One proline stood out on the target, a Bet v I/Major latex protein domain-containing protein from Lamiales. It sat in a loop, with side chains from our starting design, a 63-residue minibinder, gathered around it. Every structure and outcome you will meet here was computed, and none was measured.

The target read: MAVTKFTQEIKVKVSSKRLFKAFGTDAHTVLPKILPNLVKSVDILQGDGGPGTIRQTNFAAGAPHTYLKHKIEHLDAAKHVAKYSLIEGAVLGDKIEKIYYDQKYEDTSDGGCIVKIAGEYHTKGNFQVPEEEIKAHKDEALQTIKRVEEILLAHPDICA

The starting binder read: SPLEELRILFFFSEASFKQRRLERQVRDEEEAEALLEFLKENRGKSKEELEEAMERFLEERRR

Co-folded model of the target and the binder:
């Protein structure tokens, strides 16, 4: 078993509170609303939103996979920290057993925040995730977070 | 844009490395829109079936 790690920081113009709500505590109501062509629904299959919660995201038609599942490892609403793992998803399989994410949202003086992401690929044998895939993942994450930023800026009432 | 939609969709859904690699081969907005429609038509197939279907779809458009 091996672990491939990466980190990423993304600067945005929306506050940490708003992003933490959108991707974390309020994802089940917010994501289908702001990304209706991507997220059909978000279900809590087990737990109450805290550690041990199993959350299922169901994707709209056109996605390459119909659903995925995350396990919530830790949520700190005071510090805007979310730690979770992917436990079911198309990327998991013969080489990747689990993906762990540590996301922190830290306010900046201009009213925005910095999203600090630390990820871990837990892999079988000595397989190392190619750097090309990590870079692509980072570029995709940036694009996704910027899309959510754009929507939240256009709709100040969402996740207020 | 269809290209942006496709990339966000593949990222957020945690698509396989092969699916993401195939998505990165998409050249323009027209091809991205075609792939999005193709995926709607192929909803529910297994990961392996989708990987093969996507690969064939893109290869046929390159001919």
């Amino acid at each position: 078993m091996a672990v491939t790690k990466f980190t990423q920081e993304i600067k945005v113009k929306v506050s940490s509170k708003r992003l933490f709500k959108a991707f974390g505590t309020d994802a089940h109501t917010v994501l289908p609303k702001i990304l209706p062509n991507l997220v059909k629904s978000v279900d809590i299959l087990q737990g109450d939103g805290g550690p041990g919660t199993i959350r299922q995201t169901n994707f709209a038609a056109g996605a390459p996979h119909t659903y995925l599942k995350h396990k919530i490892e830790h949520l700190d609403a005071a510090k805007h920290v979310a730690k979770y793992s992917l436990i079911e998803g198309a990327v998991l399989g013969d080489k990747i057993e689990k993906i762990y994410y540590d996301q922190k949202y830290e306010d900046t003086s201009d009213g925005g925040c910095i999203v600090k992401i630390a990820g871990e690929y837990h892999t079988k044998g000595n397989f190392q995730v190619p750097e090309e895939e990590i870079k692509a993942h980072k570029d995709e994450a940036l694009q996704t977070i910027k899309r959510v930023e754009e929507i939240l800026l256009a709709h100040p009432d969402i996740c207020a | 844009s269809p290209l942006e939609e496709l990339r966000i969709l593949f990222f957020f859904s945690e698509a396989s490395f092969k699916q993401r690699r195939l998505e990165r081969q998409v050249r323009d907005e027209e091809e991205a829109e075609a792939l999005l429609e193709f995926l709607k038509e192929n909803r529910g197939k297994s990961k392996e079936e989708l990987e093969e279907a996507m690969e064939r779809f893109l290869e046929e458009r390159r001919r």

That proline was the target's P64. The binder's first helix lay between the P64 loop and a target helix bearing E133, E140, T144 and R147. A short binder loop reached the target's strands, the second helix offered arginines to the target's glutamates, and later segments covered more of the target's loops. Each variant was made from the running best, initially this design.

## Variant 1: E4K+R24Q

With E4K+R24Q applied, predicted binding was greatly reduced. In the binder's first helix, E4 had formed a salt bridge with the target's R147, whereas lysine only grazed the target's Q143. In the second helix, R24 gave up its bridge to the target's E133, and glutamine hydrogen-bonded to the backbone of neighbouring E132. The binder's E5 also lost R147. Poorer charge pairing probably hurt, though we could not apportion the blame.

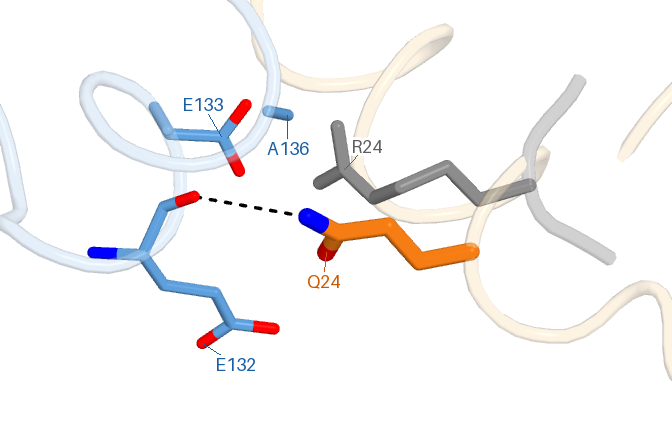
R24Q near the target's E132, E133 and A136, with the old side chain gray, the new one orange and target residues blue. The close-ups each come from a single predicted structure, whose polar contacts are dashed; a bond that most other predictions lack is treated as absent in the text.

## Variant 2: F11L

The modelled grip of the F11L variant loosened sharply. The binder's F11, in the first helix, had rested against the target's H137, E140, A141 and T144. With leucine, the binder could not be placed reliably. I would infer that this stretch of target helix needed a broad, flat ring, which a smaller branched side chain could not replace.

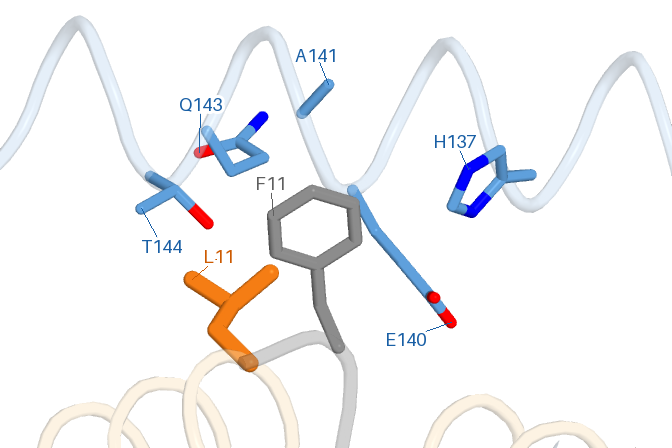
F11L with the target's H137, E140, A141, Q143 and T144.

## Variant 3: I8L+L36I

Against the running best, I8L+L36I was predicted to be about equivalent. The binder's I8 had touched the target's Q143, T144 and R147, and leucine retained only T144. Binder position 36, in the third helix, skimmed the target's G62 either way. Notice that the binder's E4 lost its bridge to R147 at no evident cost, so that bridge alone may not have been decisive. Neither edit was kept.

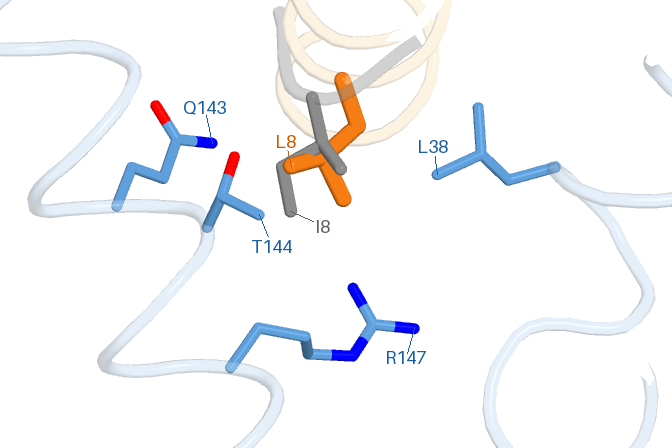
I8L with the target's L38, Q143, T144 and R147.

## Variant 4: F12M+K40R

Introduced into this binder, F12M+K40R was a neutral change for predicted binding. The binder's F12, in the first helix, had nestled among the target's hydrophobic F23, L31, L38, V39 and F59, while methionine leaned on T144 instead. In the third helix, arginine met the target's A61 and G62 more lightly than lysine had. The ring therefore seemed replaceable, but the running best stayed unchanged.

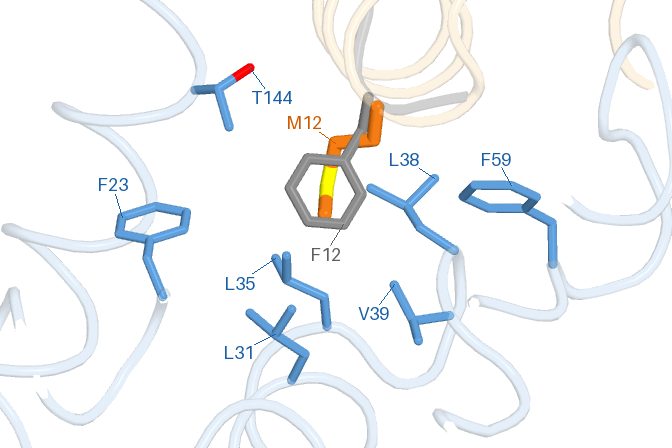
F12M among the target's F23, L31, L35, L38, V39, F59 and T144.

## Variant 5: E4T+F17H

With E4T+F17H applied, binding was expected to be much weaker, and no trustworthy pose emerged. Threonine removed the charge that binder E4 had offered to the target's R147. In the binder's second helix, F17 had lain against the target's V91, I96, Y121, V129 and E133. A smaller, polar histidine plausibly suited that mostly greasy patch poorly, although either edit could have been responsible.

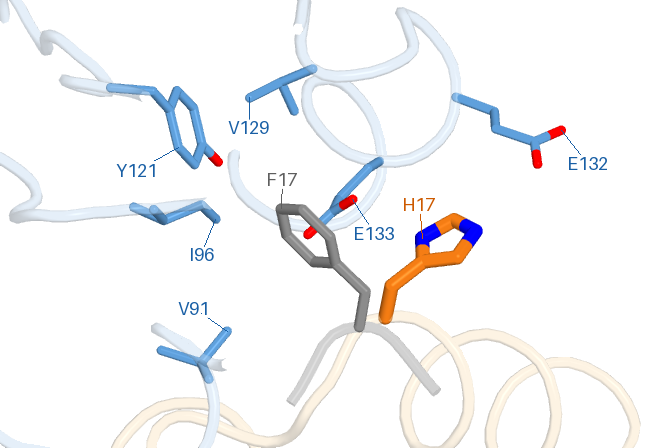
F17H with the target's V91, I96, Y121, V129, E132 and E133.

## Variant 6: E5P+L50A

The predicted grip of the E5P+L50A variant slackened greatly, leaving its position on the target uncertain. The binder's E5 had paired with the target's R147, and L50, in the fourth helix, had covered the target's P64. Proline removed a charge and may have disturbed the first helix, while alanine offered far less hydrophobic surface. We could not separate these effects.

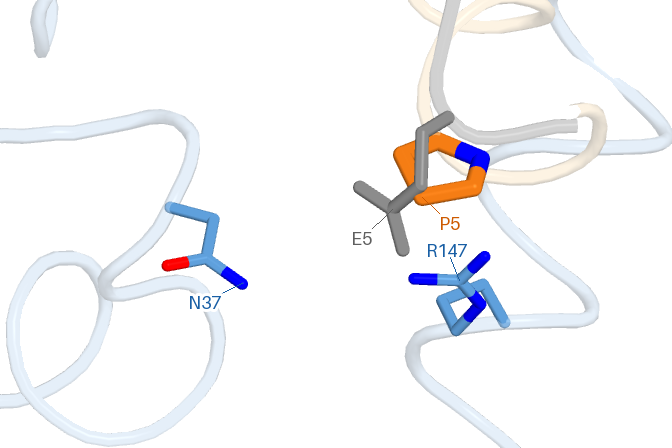
E5P near the target's N37 and R147, with the variant laid onto the earlier design's pose.

## Variant 7: S16G

Next came S16G, which computed as far worse than the running best and had no dependable pose. The binder's S16, in the loop between its first two helices, had only brushed the target's A90 and V91, so contacts hardly explained this. Perhaps glycine made the loop too flexible to hold its neighbours in place.

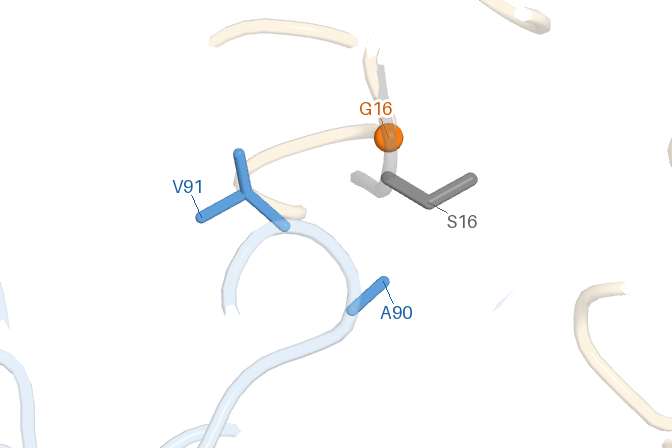
S16G beside the target's A90 and V91.

## Variant 8: A15F

In that same binder loop, A15F was a large setback for predicted binding. Alanine had sat against the target's P64, and with phenylalanine no convincing arrangement was found. The likeliest reading was that the space beside the proline held a methyl group comfortably but had no room for a ring.

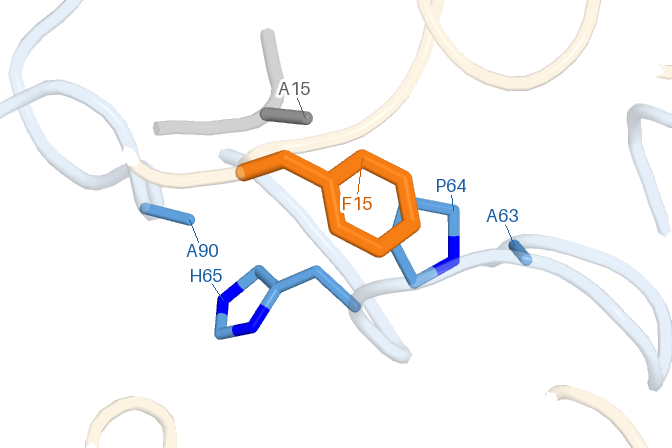
A15F near the target's A63, P64, H65 and A90, with the variant superimposed on the earlier design's pose.

## Variant 9: F12Y+A15T

With F12Y+A15T applied, modelled binding fell steeply and the pose became unreliable. Tyrosine added a hydroxyl where binder F12 had faced the target's hydrophobic F23, L38 and F59. Threonine added bulk where binder A15 had met the target's P64. Crowding would fit the A15F result, but burying an unpaired hydroxyl could have been costly too.

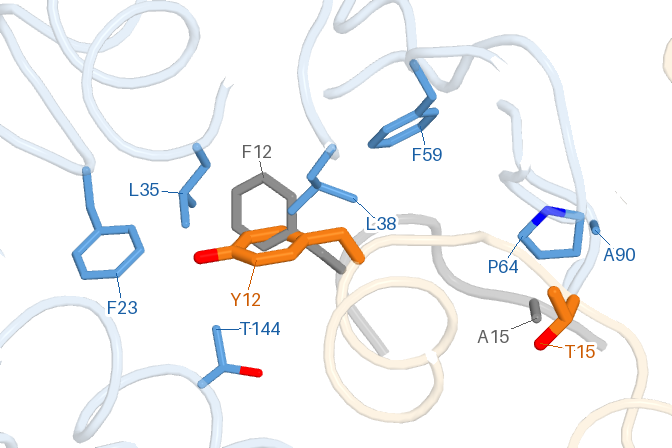
F12Y+A15T, laid onto the earlier design's pose, with the target's F23, L35, L38, F59, P64, A90 and T144.

## Variant 10: E5Q

The computed grip of the E5Q variant weakened greatly. Glutamine resembles glutamate in size but lacks its charge, and the binder's residue 5 went from a salt bridge with the target's R147 to a faint touch on the target's N37. The binder's E4 also stopped packing against R147. This single edit suggested that negative charge mattered at this end of the first helix.

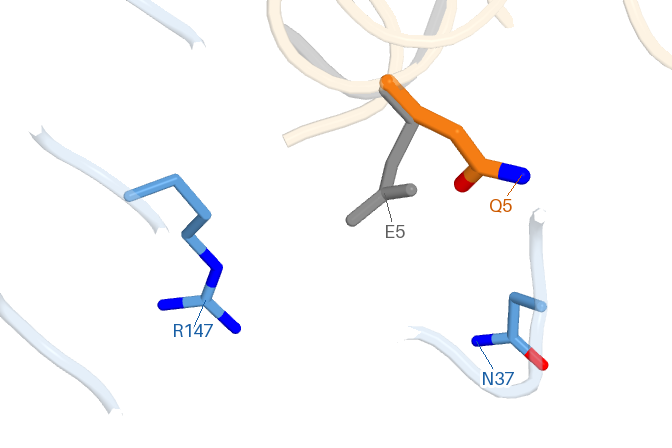
E5Q near the target's N37 and R147.

## Variant 11: E4H+R43V

Compared with the running best, E4H+R43V was predicted to be far worse, with no credible placement. Binder E4 again lost its charge. Binder R43, in the loop after the third helix, had hydrogen-bonded to the backbone of the target's F59 and A60 and rested on A61 and T66. Valine's short side chain could make no such bonds, but its share of the damage remained unknown.

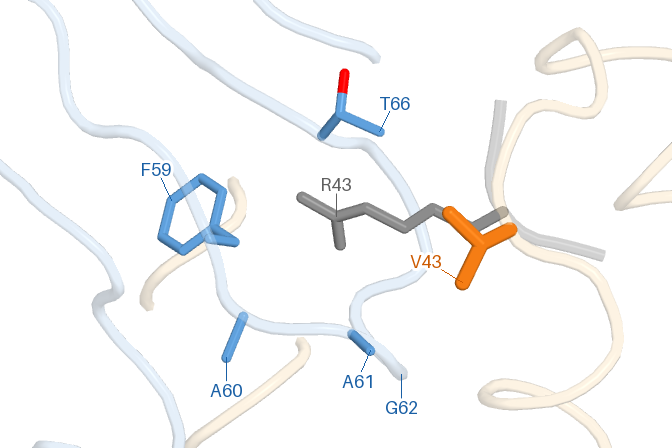
R43V with the target's F59, A60, A61, G62 and T66.

## Variant 12: F12M+Q19L

Introduced together, F12M+Q19L improved predicted binding and became the running best. Binder M12 settled against the target's L35, V39 and T144. In the second helix, Q19 had scarcely reached the target's P64 and A90, whereas leucine packed against its H65. The binder's I8 and F17 also picked up the target's L38 and F127, respectively. Since F12M had been neutral alongside K40R, it was tempting to credit leucine, but neither edit was tested alone.

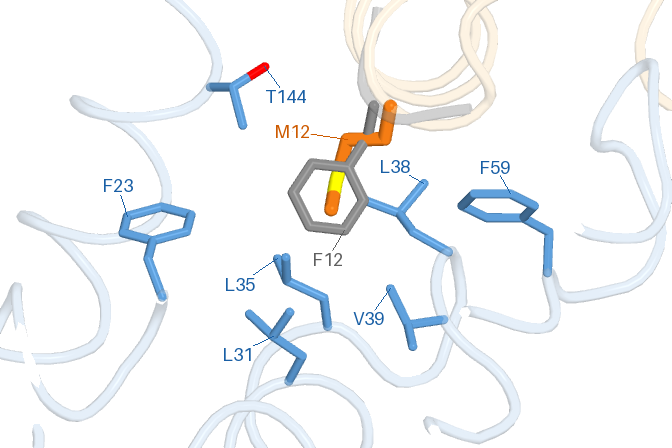
F12M with the target's F23, L31, L35, L38, V39, F59 and T144.

## Variant 13: E5M+F10Y

With E5M+F10Y applied, predicted binding was reduced. By now the binder's E5 only grazed the target's N37, L38 and R147, and methionine packed more fully on N37 and L38. At binder position 10, tyrosine met the target's P64 just as phenylalanine had. The contacts offered no clear explanation, though losing negative charge near R147 would echo E5Q.

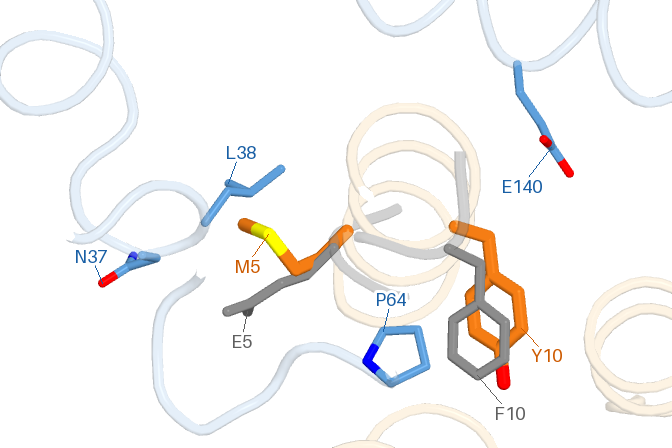
E5M+F10Y with the target's N37, L38, P64 and E140.

## Variant 14: R43Y

The modelled grip of the R43Y variant tightened, and the edit joined the running best. At binder position 43, tyrosine kept the hydrogen bond to the backbone of the target's F59, traded the bond to A60 for packing, and still touched A61 and T66. Positive charge was apparently unnecessary. A flat ring with a hydrogen-bonding tip seemed well suited to this loop of small residues and accessible backbone.

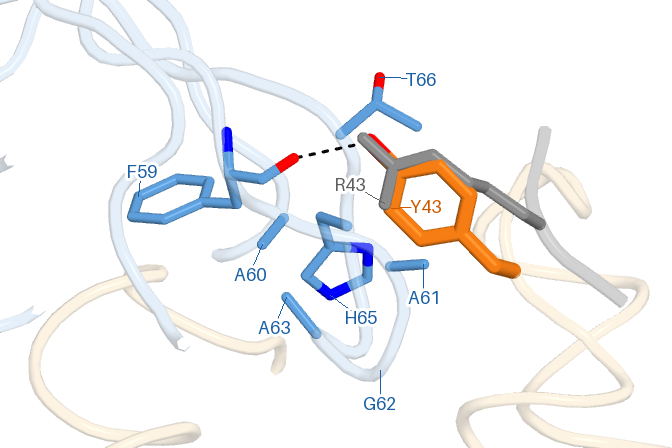
R43Y beside the target's F59, A60, A61, G62, A63, H65 and T66.

## Variant 15: E14G

Set against the new running best, E14G computed as roughly equal and was not kept. The binder's E14, in its first loop, had packed on the target's L68 and L86 and hydrogen-bonded to Y101. Glycine retained only the backbone hydrogen bond with the target's V91, and binder K47 lost its bonds to the backbone of target A90 and L92. Perhaps the cost of burying glutamate's charge had offset its contacts.

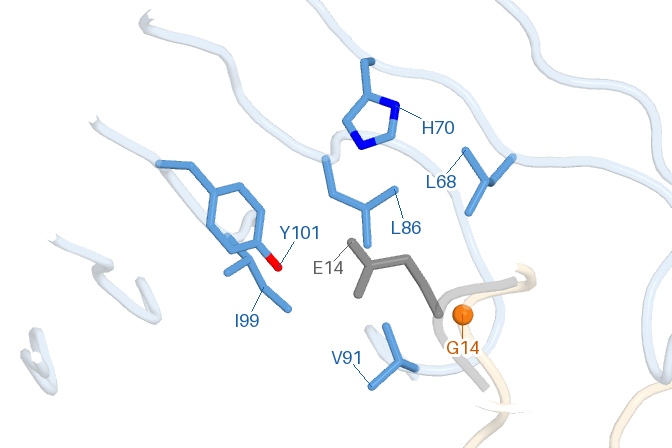
E14G with the target's L68, H70, L86, V91, I99 and Y101.

## Variant 16: L36F

In the binder's third helix, L36F made little difference to predicted binding and was set aside. Leucine had no stable contact with the target, and phenylalanine merely skimmed the target's G62. As L36I had hinted, this position seemed too peripheral for a different hydrophobic shape to matter much.

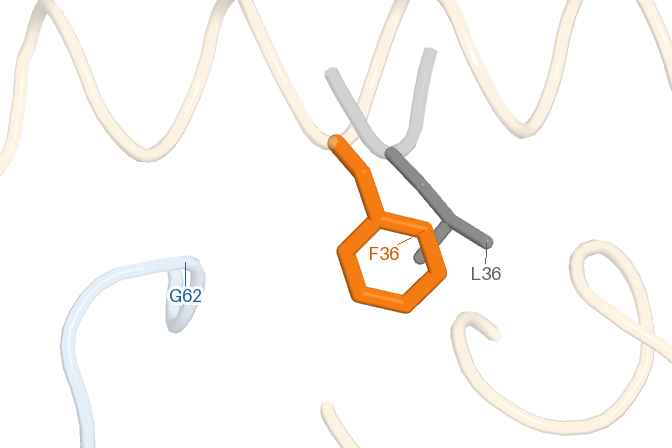
L36F near the target's G62.

## Variant 17: E14G+F17P

With E14G+F17P applied, binding was expected to decline. Binder G14 again held the backbone of the target's V91. Proline at binder position 17 touched only V91, giving up the target's I96, V129 and E133, and binder R21 lost its salt bridge to E133. New contacts from binder S16 and L19 to the target's H65 did not compensate. Because E14G alone had been neutral, F17P was the probable cause.

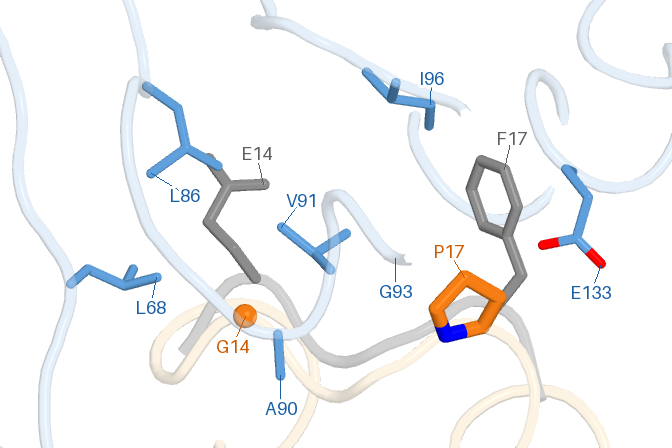
E14G+F17P with the target's L68, L86, A90, V91, G93, I96 and E133.

## Variant 18: Y43W

The predicted grip of the Y43W variant neither tightened nor loosened appreciably. At binder position 43, tryptophan hydrogen-bonded to the backbone of the target's A60 instead of F59 and spread onto G62 and A63. Either aromatic donor seemed to suit the site, and wider coverage brought no evident gain. Tyrosine stayed.

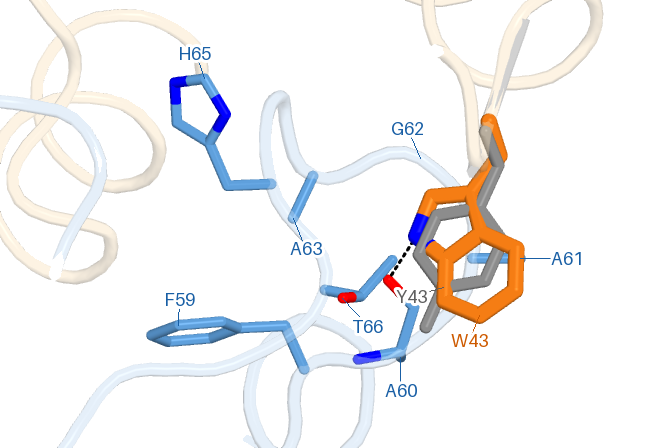
Y43W beside the target's F59, A60, A61, G62, A63, H65 and T66.

## Variant 19: L9A

Relative to the running best, L9A was predicted to bind better, and it was carried forward. In the binder's first helix, leucine had pressed on the target's L38 and A63, while alanine only brushed L38 and P64. Elsewhere, binder E14 gained a hydrogen bond to the target's H70 and packing on Y101, and binder Y43 gained packing on the target's F59. Removing bulk may have let the binder seat itself more snugly.

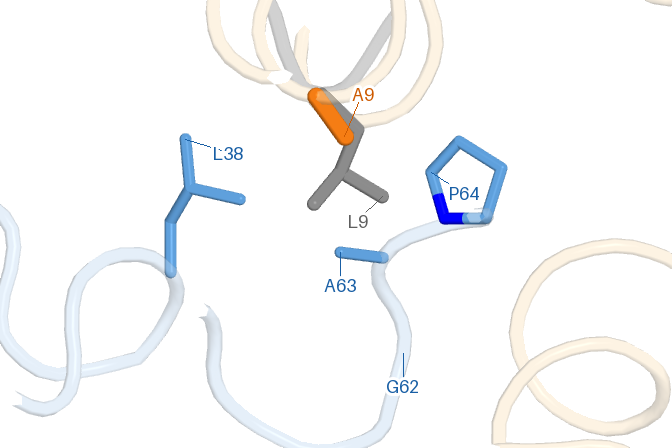
L9A with the target's L38, G62, A63 and P64.

That brought us to the overall best design, L9A+F12M+Q19L+R43Y, which had a confidently modelled interface and was predicted to bind far better than the start.

Its sequence read: SPLEELRIAFFMSEASFKLRRLERQVRDEEEAEALLEFLKENYGKSKEELEEAMERFLEERRR

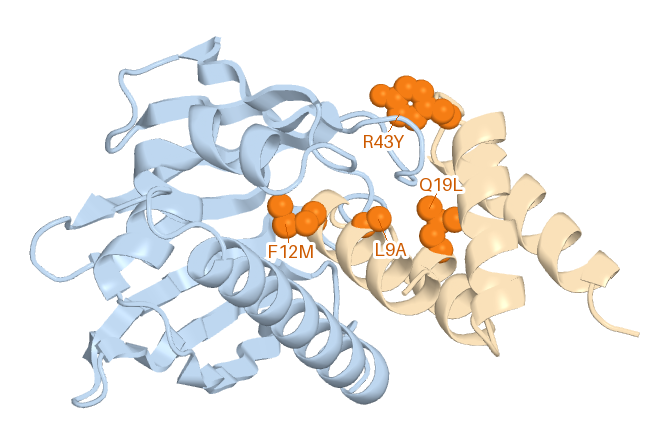
The whole final complex, with the target pale blue, the binder pale orange and the side chains that differ from the start as orange spheres.

So what did this target want from a binder? The predictions favored phenylalanine at binder position 11, against the target helix from H137 to T144, and at 17, on the patch around the target's V91 and I96. They favored an aromatic hydrogen-bond donor at 43, facing the backbone of the target's F59 and A60, and a small residue at 9. Methionine at 12 and leucine at 19 helped as a pair. Acidic residues at binder positions 4 and 5, near the target's R147, looked worth keeping, most clearly at 5. The best design also retained arginines at 20, 21 and 24, opposite the target's E140 and E133, and L50 on the target's P64, though their individual worth was never isolated.

The predictions argued against shrinking the rings at binder positions 11 and 17, adding bulk at 15, or placing glycine at 16, and more tentatively against a hydroxyl-bearing ring at 12. They left some freedom at position 36 and, despite its reach into the target, in the side chain at 14.